Changing a minibinder against a winged helix-turn-helix regulator

The target is a winged helix-turn-helix transcriptional regulator from Candidatus Aenigmatarchaeota archaeon, or possibly one domain of it: MEGREKEIILELLSKEKGGLTIQEISRLGKMSRFTATIYIHELLGEGKVVERKIGAYRLFKLKEKKS

The starting binder has 86 residues: GPSPEDEAVEDFIAEIAGQMLRRSKKSRRLREYVRAFLRAFEKGGKSLKEIAKVFVELYDKEPEFAEFIREKGKEDRVEEVRKKAQ

Co-folded model of the target and the binder:
Amino acid sequence: MEGREKEIILELLSKEKGGLTIQEISRLGKMSRFTATIYIHELLGEGKVVERKIGAYRLFKLKEKKS
Amino acid sequence: GPSPEDEAVEDFIAEIAGQMLRRSKKSRRLREYVRAFLRAFEKGGKSLKEIAKVFVELYDKEPEFAEFIREKGKEDRVEEVRKKAQ
Repeated sequence: MEGREKEIILELLSKEKGGLTIQEISRLGKMSRFTATIYIHELLGEGKVVERKIGAYRLFKLKEKKS
Repeated sequence: GPSPEDEAVEDFIAEIAGQMLRRSKKSRRLREYVRAFLRAFEKGGKSLKEIAKVFVELYDKEPEFAEFIREKGKEDRVEEVRKKAQ
């Protein structure tokens, strides 16, 4: 129950392995850009999400495990 | 629509709040600061001005908040936020 927005974001990113922008996370997760940015930065700090810059786009995706 | 400057300040506040939220399991105060931002944003009409006012109030009145900003090396960004709180 804790971190409902975090669970939504993680589910979205699990379905979009190439990553999503904050705007896409906001739209698909039905939360404000402000709220999405807060939880994305929590997830980044926890090491669960990584940011990838492609040109002008900032994409966020789940951290991959090397096996 | 919102200016690039407004978006940058809004993003800064959100980034700080997310970093606080990551640490909040060890500090109830940090969690309450984040809740103050979320409440101000959602109930204040999703206004940059309202979250900027919360930021400035916390920075000026809460030593743990100010110390967090200093620890992150972001003291130079506080004036930008003050301008948006006016």

The site is mostly helical. The target's Phe34 and Ile38 form a hydrophobic patch, accompanied by polar and charged residues such as Arg33, Thr37, His41 and Glu42. The binder lays its first helix along this surface, and its second and third helices add side chains around the patch. Every structure and outcome here is a computed prediction, with nothing measured in a lab. Each mutant is built on the running best, which begins as the starting binder.

Following E10L/L21I, predicted binding to the target is reduced. Both changes sit in the first helix. Binder Leu10 lies against target Phe34 as the glutamate did, while Ile21 keeps target Glu42 but trades Tyr39 for His41. Next door, binder Arg22 loses its hydrogen bond to the backbone of target Gly45. The helix may be settling differently, though neither change can be blamed alone. Both are dropped.

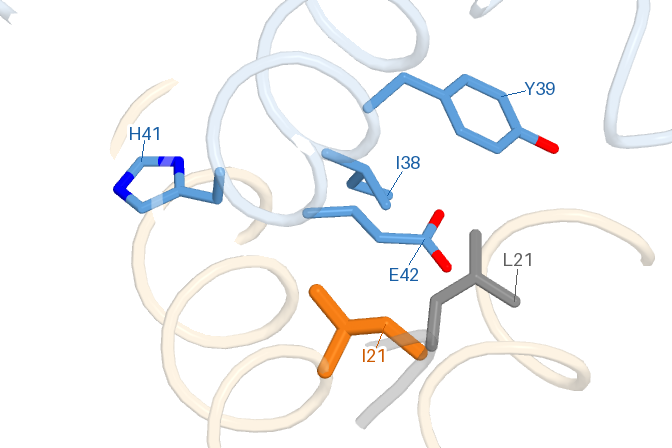
L21I beside target Ile38, Tyr39, His41 and Glu42, with the old side chain gray, the new one orange and target residues blue. In every panel, a dashed line is a polar contact in that particular model; a bond that most other predictions lack is treated as absent in the text.

Here's my read on A14H/V34I: probably a large loss in predicted affinity. Binder Ala14, in the first helix, normally rests on target Phe34 and Thr37, and binder Val34, in the second, only grazes target Ile38. The mutant cannot be placed reliably on the target. A histidine ring may be too big for the alanine's space, but that is an inference.

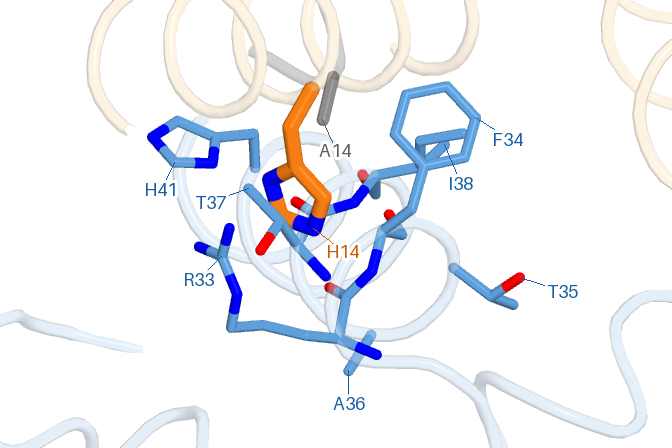
A14H laid onto the earlier design's pose, near target Phe34, Thr37 and Ile38.

D11E is likely a major setback. In the binder's first helix, Asp11 forms a salt bridge with target Arg33, whereas Glu11 pairs with target Arg58. The charge is the same and the side chain is just one carbon longer, which suggests that reach and choice of partner matter here.

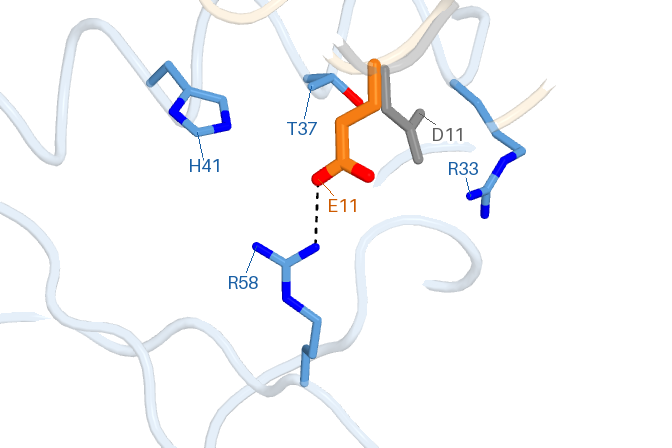
D11E with target Arg33, Thr37, His41 and Arg58.

With R22F/F37L, predicted binding is enhanced. Binder Phe22 gives up the arginine's hydrogen bond but spreads over target Glu42, Gly45 and now Glu46, and binder Lys25 gains a salt bridge to that Glu46. Glycine leaves an open spot on a helix, which plausibly suits a flat ring. In the second helix, binder Leu37 only brushes target Phe34, where the phenylalanine packed against it. The two contributions cannot be separated, and both changes enter the running best.

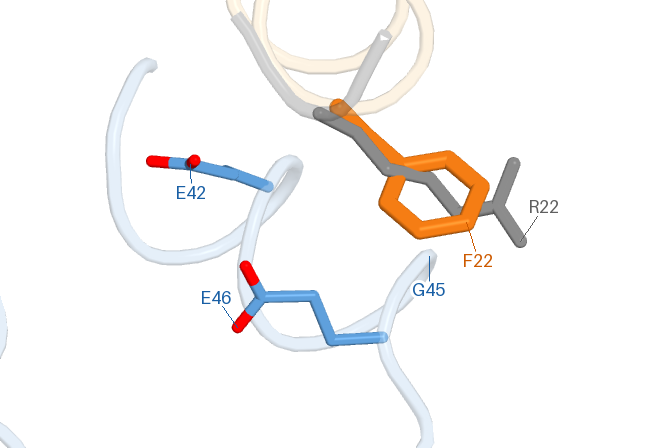
R22F with target Glu42, Gly45 and Glu46.

My read on I51L: probably no real difference in predicted affinity. This third-helix position touches target Phe34 with either side chain, as one might expect of hydrophobic residues of equal size. The running best keeps Ile51.

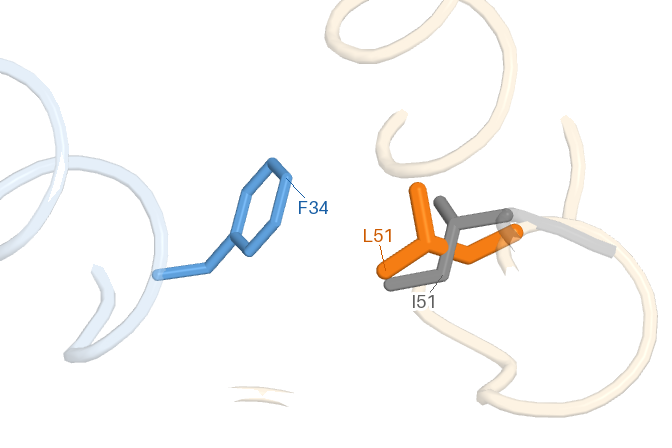
I51L next to target Phe34.

G18T/L21N is likely a severe setback. In the running best, Gly18 of the first helix lightly meets target Ile38, His41 and Glu42, and binder Leu21 covers target Tyr39 and Glu42. No dependable binding arrangement emerges for the mutant. Threonine may crowd the gap between the helices, asparagine may remove useful hydrophobic surface, or both.

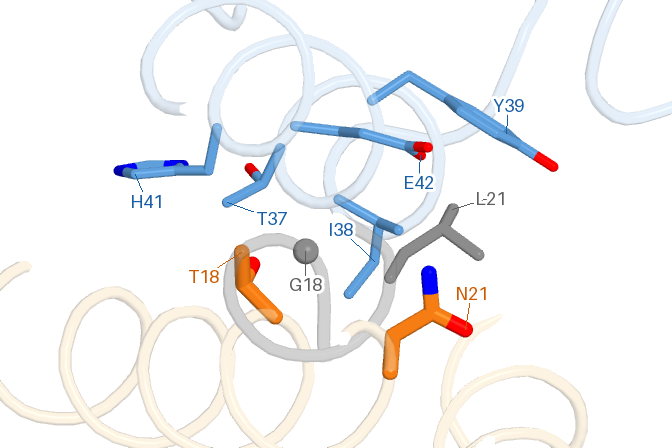
G18T and L21N with target Thr37, Ile38, Tyr39, His41 and Glu42.

Following A14K/F41Y, modelled binding is sharply reduced. A long, charged lysine replaces the alanine facing target Phe34 and Thr37. In the second helix, binder Phe41, which lies against target Ser32 and Phe34, acquires a hydroxyl. Either could be hard to bury, but the mutant's position is too uncertain to read new contacts.

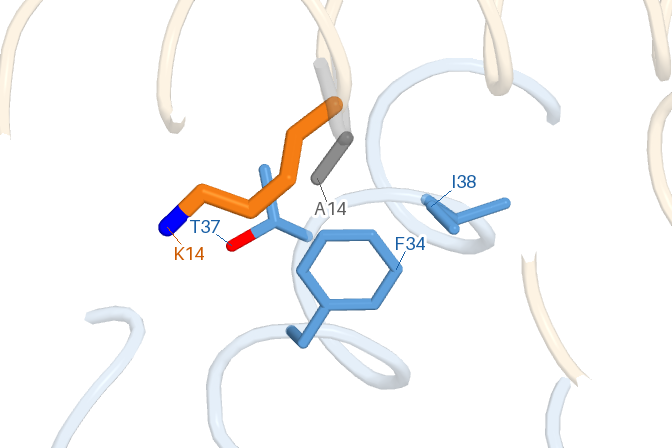
A14K with target Phe34, Thr37 and Ile38.

Here's my read on R35V/F41I: probably a steep loss in computed affinity. Binder position 35, in the second helix, has no lasting target contact before or after. Binder Ile41 keeps target Phe34 but no longer reaches Ser32, and binder Leu38 comes away from target Ile38. A new salt bridge from binder Lys25 to target Glu42 does not rescue the mutant. Loss of the ring is a plausible cause, though it is not tested alone.

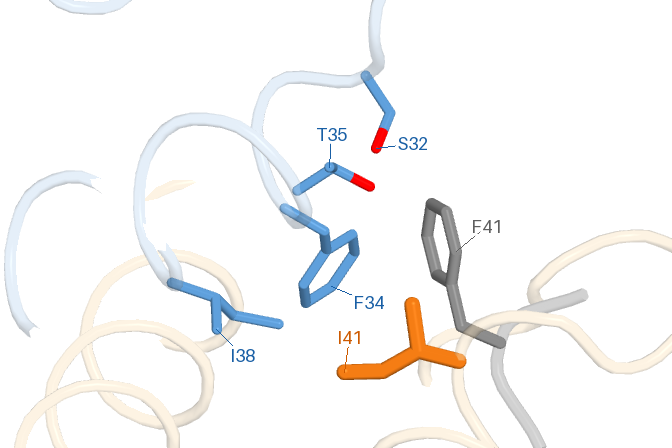
F41I with target Ser32, Phe34, Thr35 and Ile38.

L21M is likely a setback. Binder Met21 retains the leucine's contacts with target Tyr39 and Glu42 and even adds Ile38, so the contacts do not explain the result. Perhaps flexible methionine fits less snugly than branched leucine. Leu21 stays.

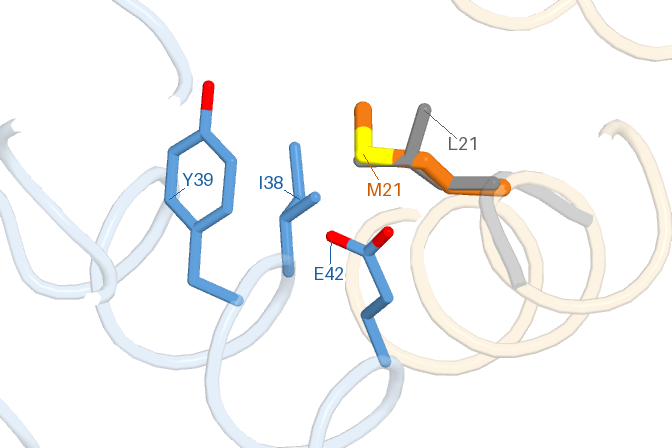
L21M with target Ile38, Tyr39 and Glu42.

After G18A, predicted binding is greatly reduced. Adding just a methyl group where binder Gly18 faces target Ile38, His41 and Glu42 leaves no trustworthy model of the complex. Together with the earlier threonine mutant, this suggests that the helices approach too closely here to admit a side chain.

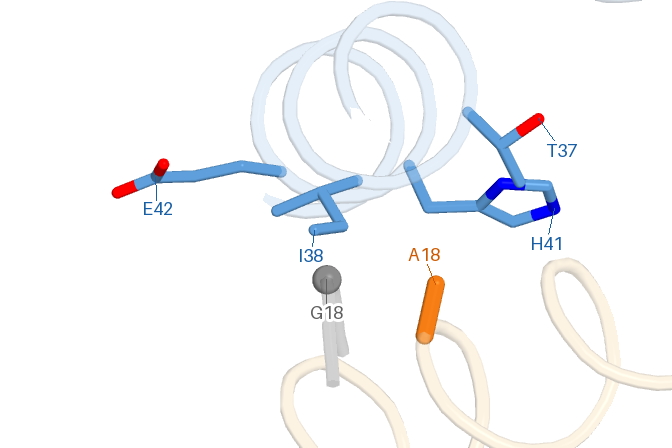
G18A with target Thr37, Ile38, His41 and Glu42.

My read on R35D: probably a gain in predicted affinity. Neither Arg35 nor Asp35 of the binder holds a stable contact with the target, so direct contacts offer no explanation. Reversing the charge might act through longer-range electrostatics or through the binder's own fold. Asp35 joins Phe22 and Leu37 in the running best.

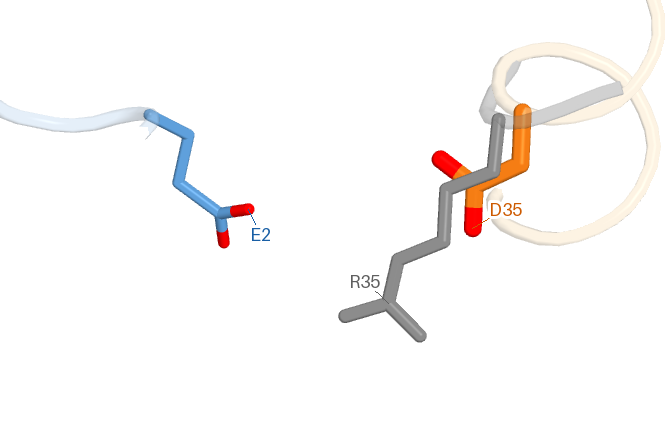
R35D shown with target Glu2.

E15N/F22W is likely a large setback. In the running best, Glu15 of the first helix leans on target His41 and forms a salt bridge with target Arg58. Binder Asn15 stays against that histidine and hydrogen bonds to it, but the salt bridge is gone. Binder Trp22 covers the same target residues as the phenylalanine. The missing charge pair is the visible loss, although the larger ring may also carry a cost.

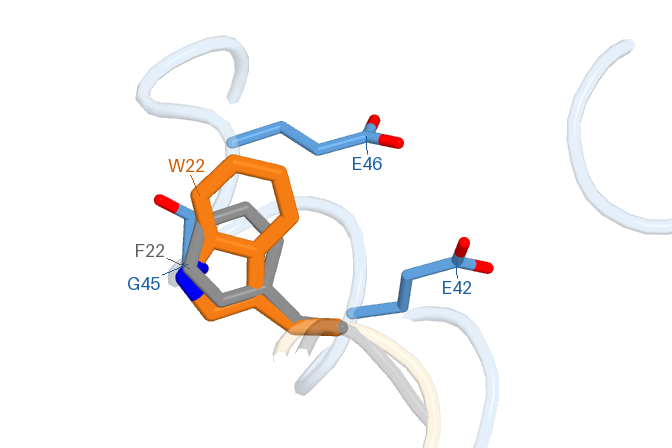
F22W with target Glu42, Gly45 and Glu46.

Following E15W/K25R, binding is expected to be much weaker. Binder Trp15 still meets target His41 but cannot form a salt bridge with Arg58. Farther along the first helix, binder Lys25 had paired with target Glu46, despite sitting near the like-charged target Lys6, and its replacement hardly reaches the glutamate. Each change removes a charge pair, so either could be responsible.

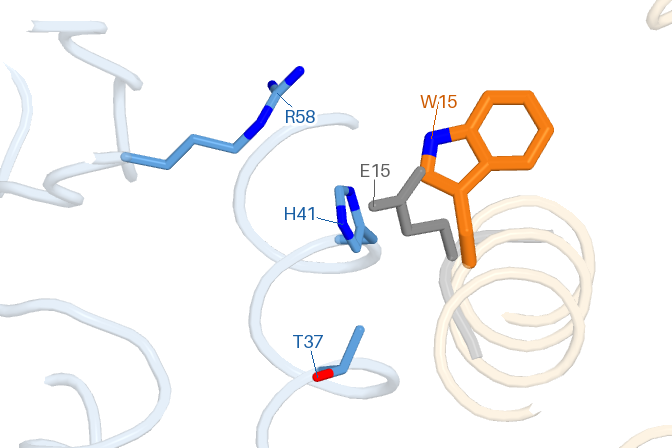
E15W with target Thr37, His41 and Arg58.

Here's my read on A14L/F41A: probably a heavy loss in modelled affinity. Binder Leu14 reaches target Ile38 as well as Phe34 and Thr37. Binder Ala41 keeps target Phe34 but loses Ser32, and binder Ile13 no longer touches target Phe34. Adding bulk in one place while removing it in another appears to disturb the packing around that ring.

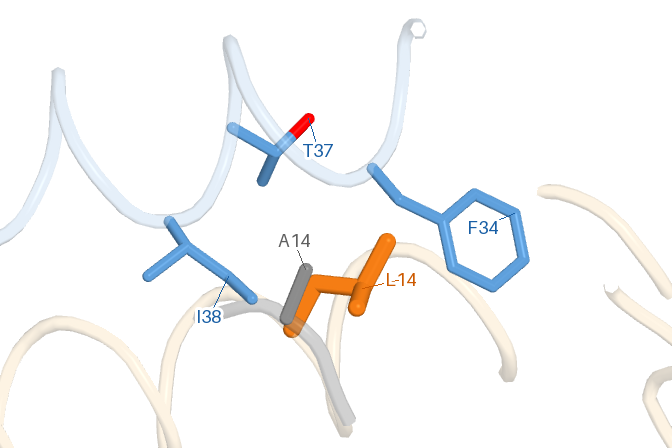
A14L with target Phe34, Thr37 and Ile38.

E15Q/L21N is likely a serious setback. Binder Gln15 has nearly the shape of glutamate and stays on target His41, but loses the salt bridge to Arg58. Binder Asn21 hydrogen bonds to target Glu42 while letting go of Tyr39. The new bond seems a poor exchange for a charge pair and hydrophobic packing, and the running best is unchanged.

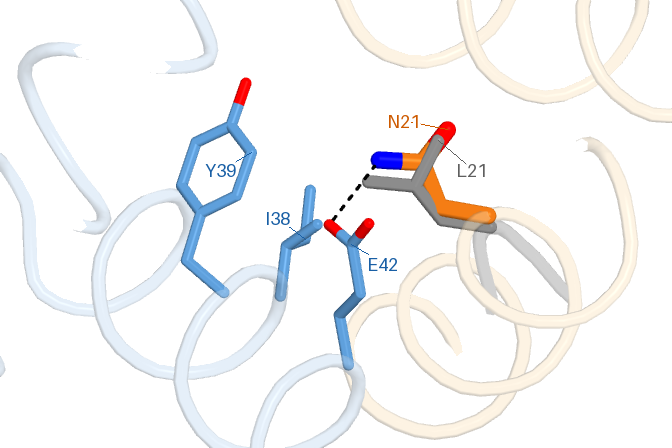
L21N with target Ile38, Tyr39 and Glu42.

With L38W/I51L, predicted binding is enhanced. In the binder's second helix, Leu38 touched target Ile38; Trp38 instead lies against target Met1 and Phe34 and hydrogen bonds to Thr35. Tryptophan suits such a mixed surface because it combines a broad ring with a hydrogen bond donor. Further hydrogen bonds appear from binder Arg31 to the backbone of target Met1, and from binder Glu42 to target Ser32 and Thr35. Meanwhile, binder Glu10 leaves target Phe34, and binder Phe41 leaves target Ser32. Binder Leu51 keeps the contact with target Phe34. Since I51L alone made little difference in an earlier design, the tryptophan probably drives the gain. Both changes are kept.

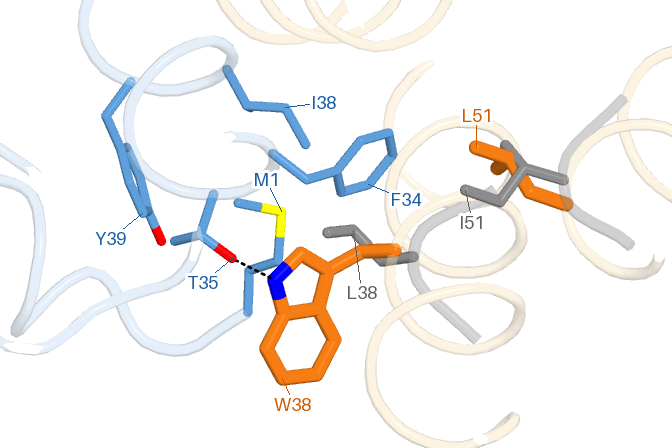
L38W and I51L with target Met1, Phe34, Thr35, Ile38 and Tyr39.

The best design overall carries R22F/R35D/F37L/L38W/I51L, has a confidently modelled interface and is predicted to bind far better than the start: GPSPEDEAVEDFIAEIAGQMLFRSKKSRRLREYVDALWRAFEKGGKSLKELAKVFVELYDKEPEFAEFIREKGKEDRVEEVRKKAQ

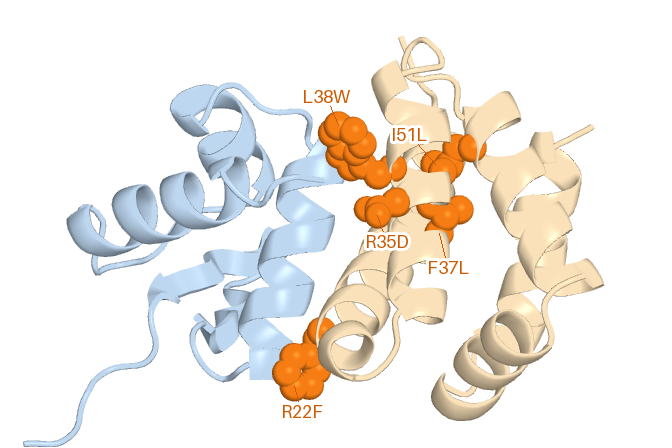
The final complex, with the target pale blue, the binder pale orange and side chains that differ from the start as orange spheres.

The predictions favor a binder that surrounds target Phe34 with hydrophobic side chains, here Ile13, Ala14, Trp38, Phe41 and either leucine or isoleucine at 51, while binder Ala17 covers target Ile38. Large rings appear welcome toward the ends of the site, with binder Trp38 reaching target Met1 and Thr35, and binder Phe22 lying over target Gly45. Against target Tyr39 and Glu42, leucine is the preferred residue among those tried at binder position 21.

Around this core, the favored design pairs binder Glu10 and Asp11 with target Arg33, binder Glu15 with target Arg58, and binder Lys25 with target Glu46. Aspartate is also preferred to arginine at binder position 35, for reasons the contacts do not reveal.

The clearest things to avoid in the binder are a side chain at Gly18, a longer acid at Asp11 and methionine at Leu21. On the less direct evidence of paired changes, the predictions also favor keeping binder position 14 small, position 15 negatively charged and position 41 as phenylalanine.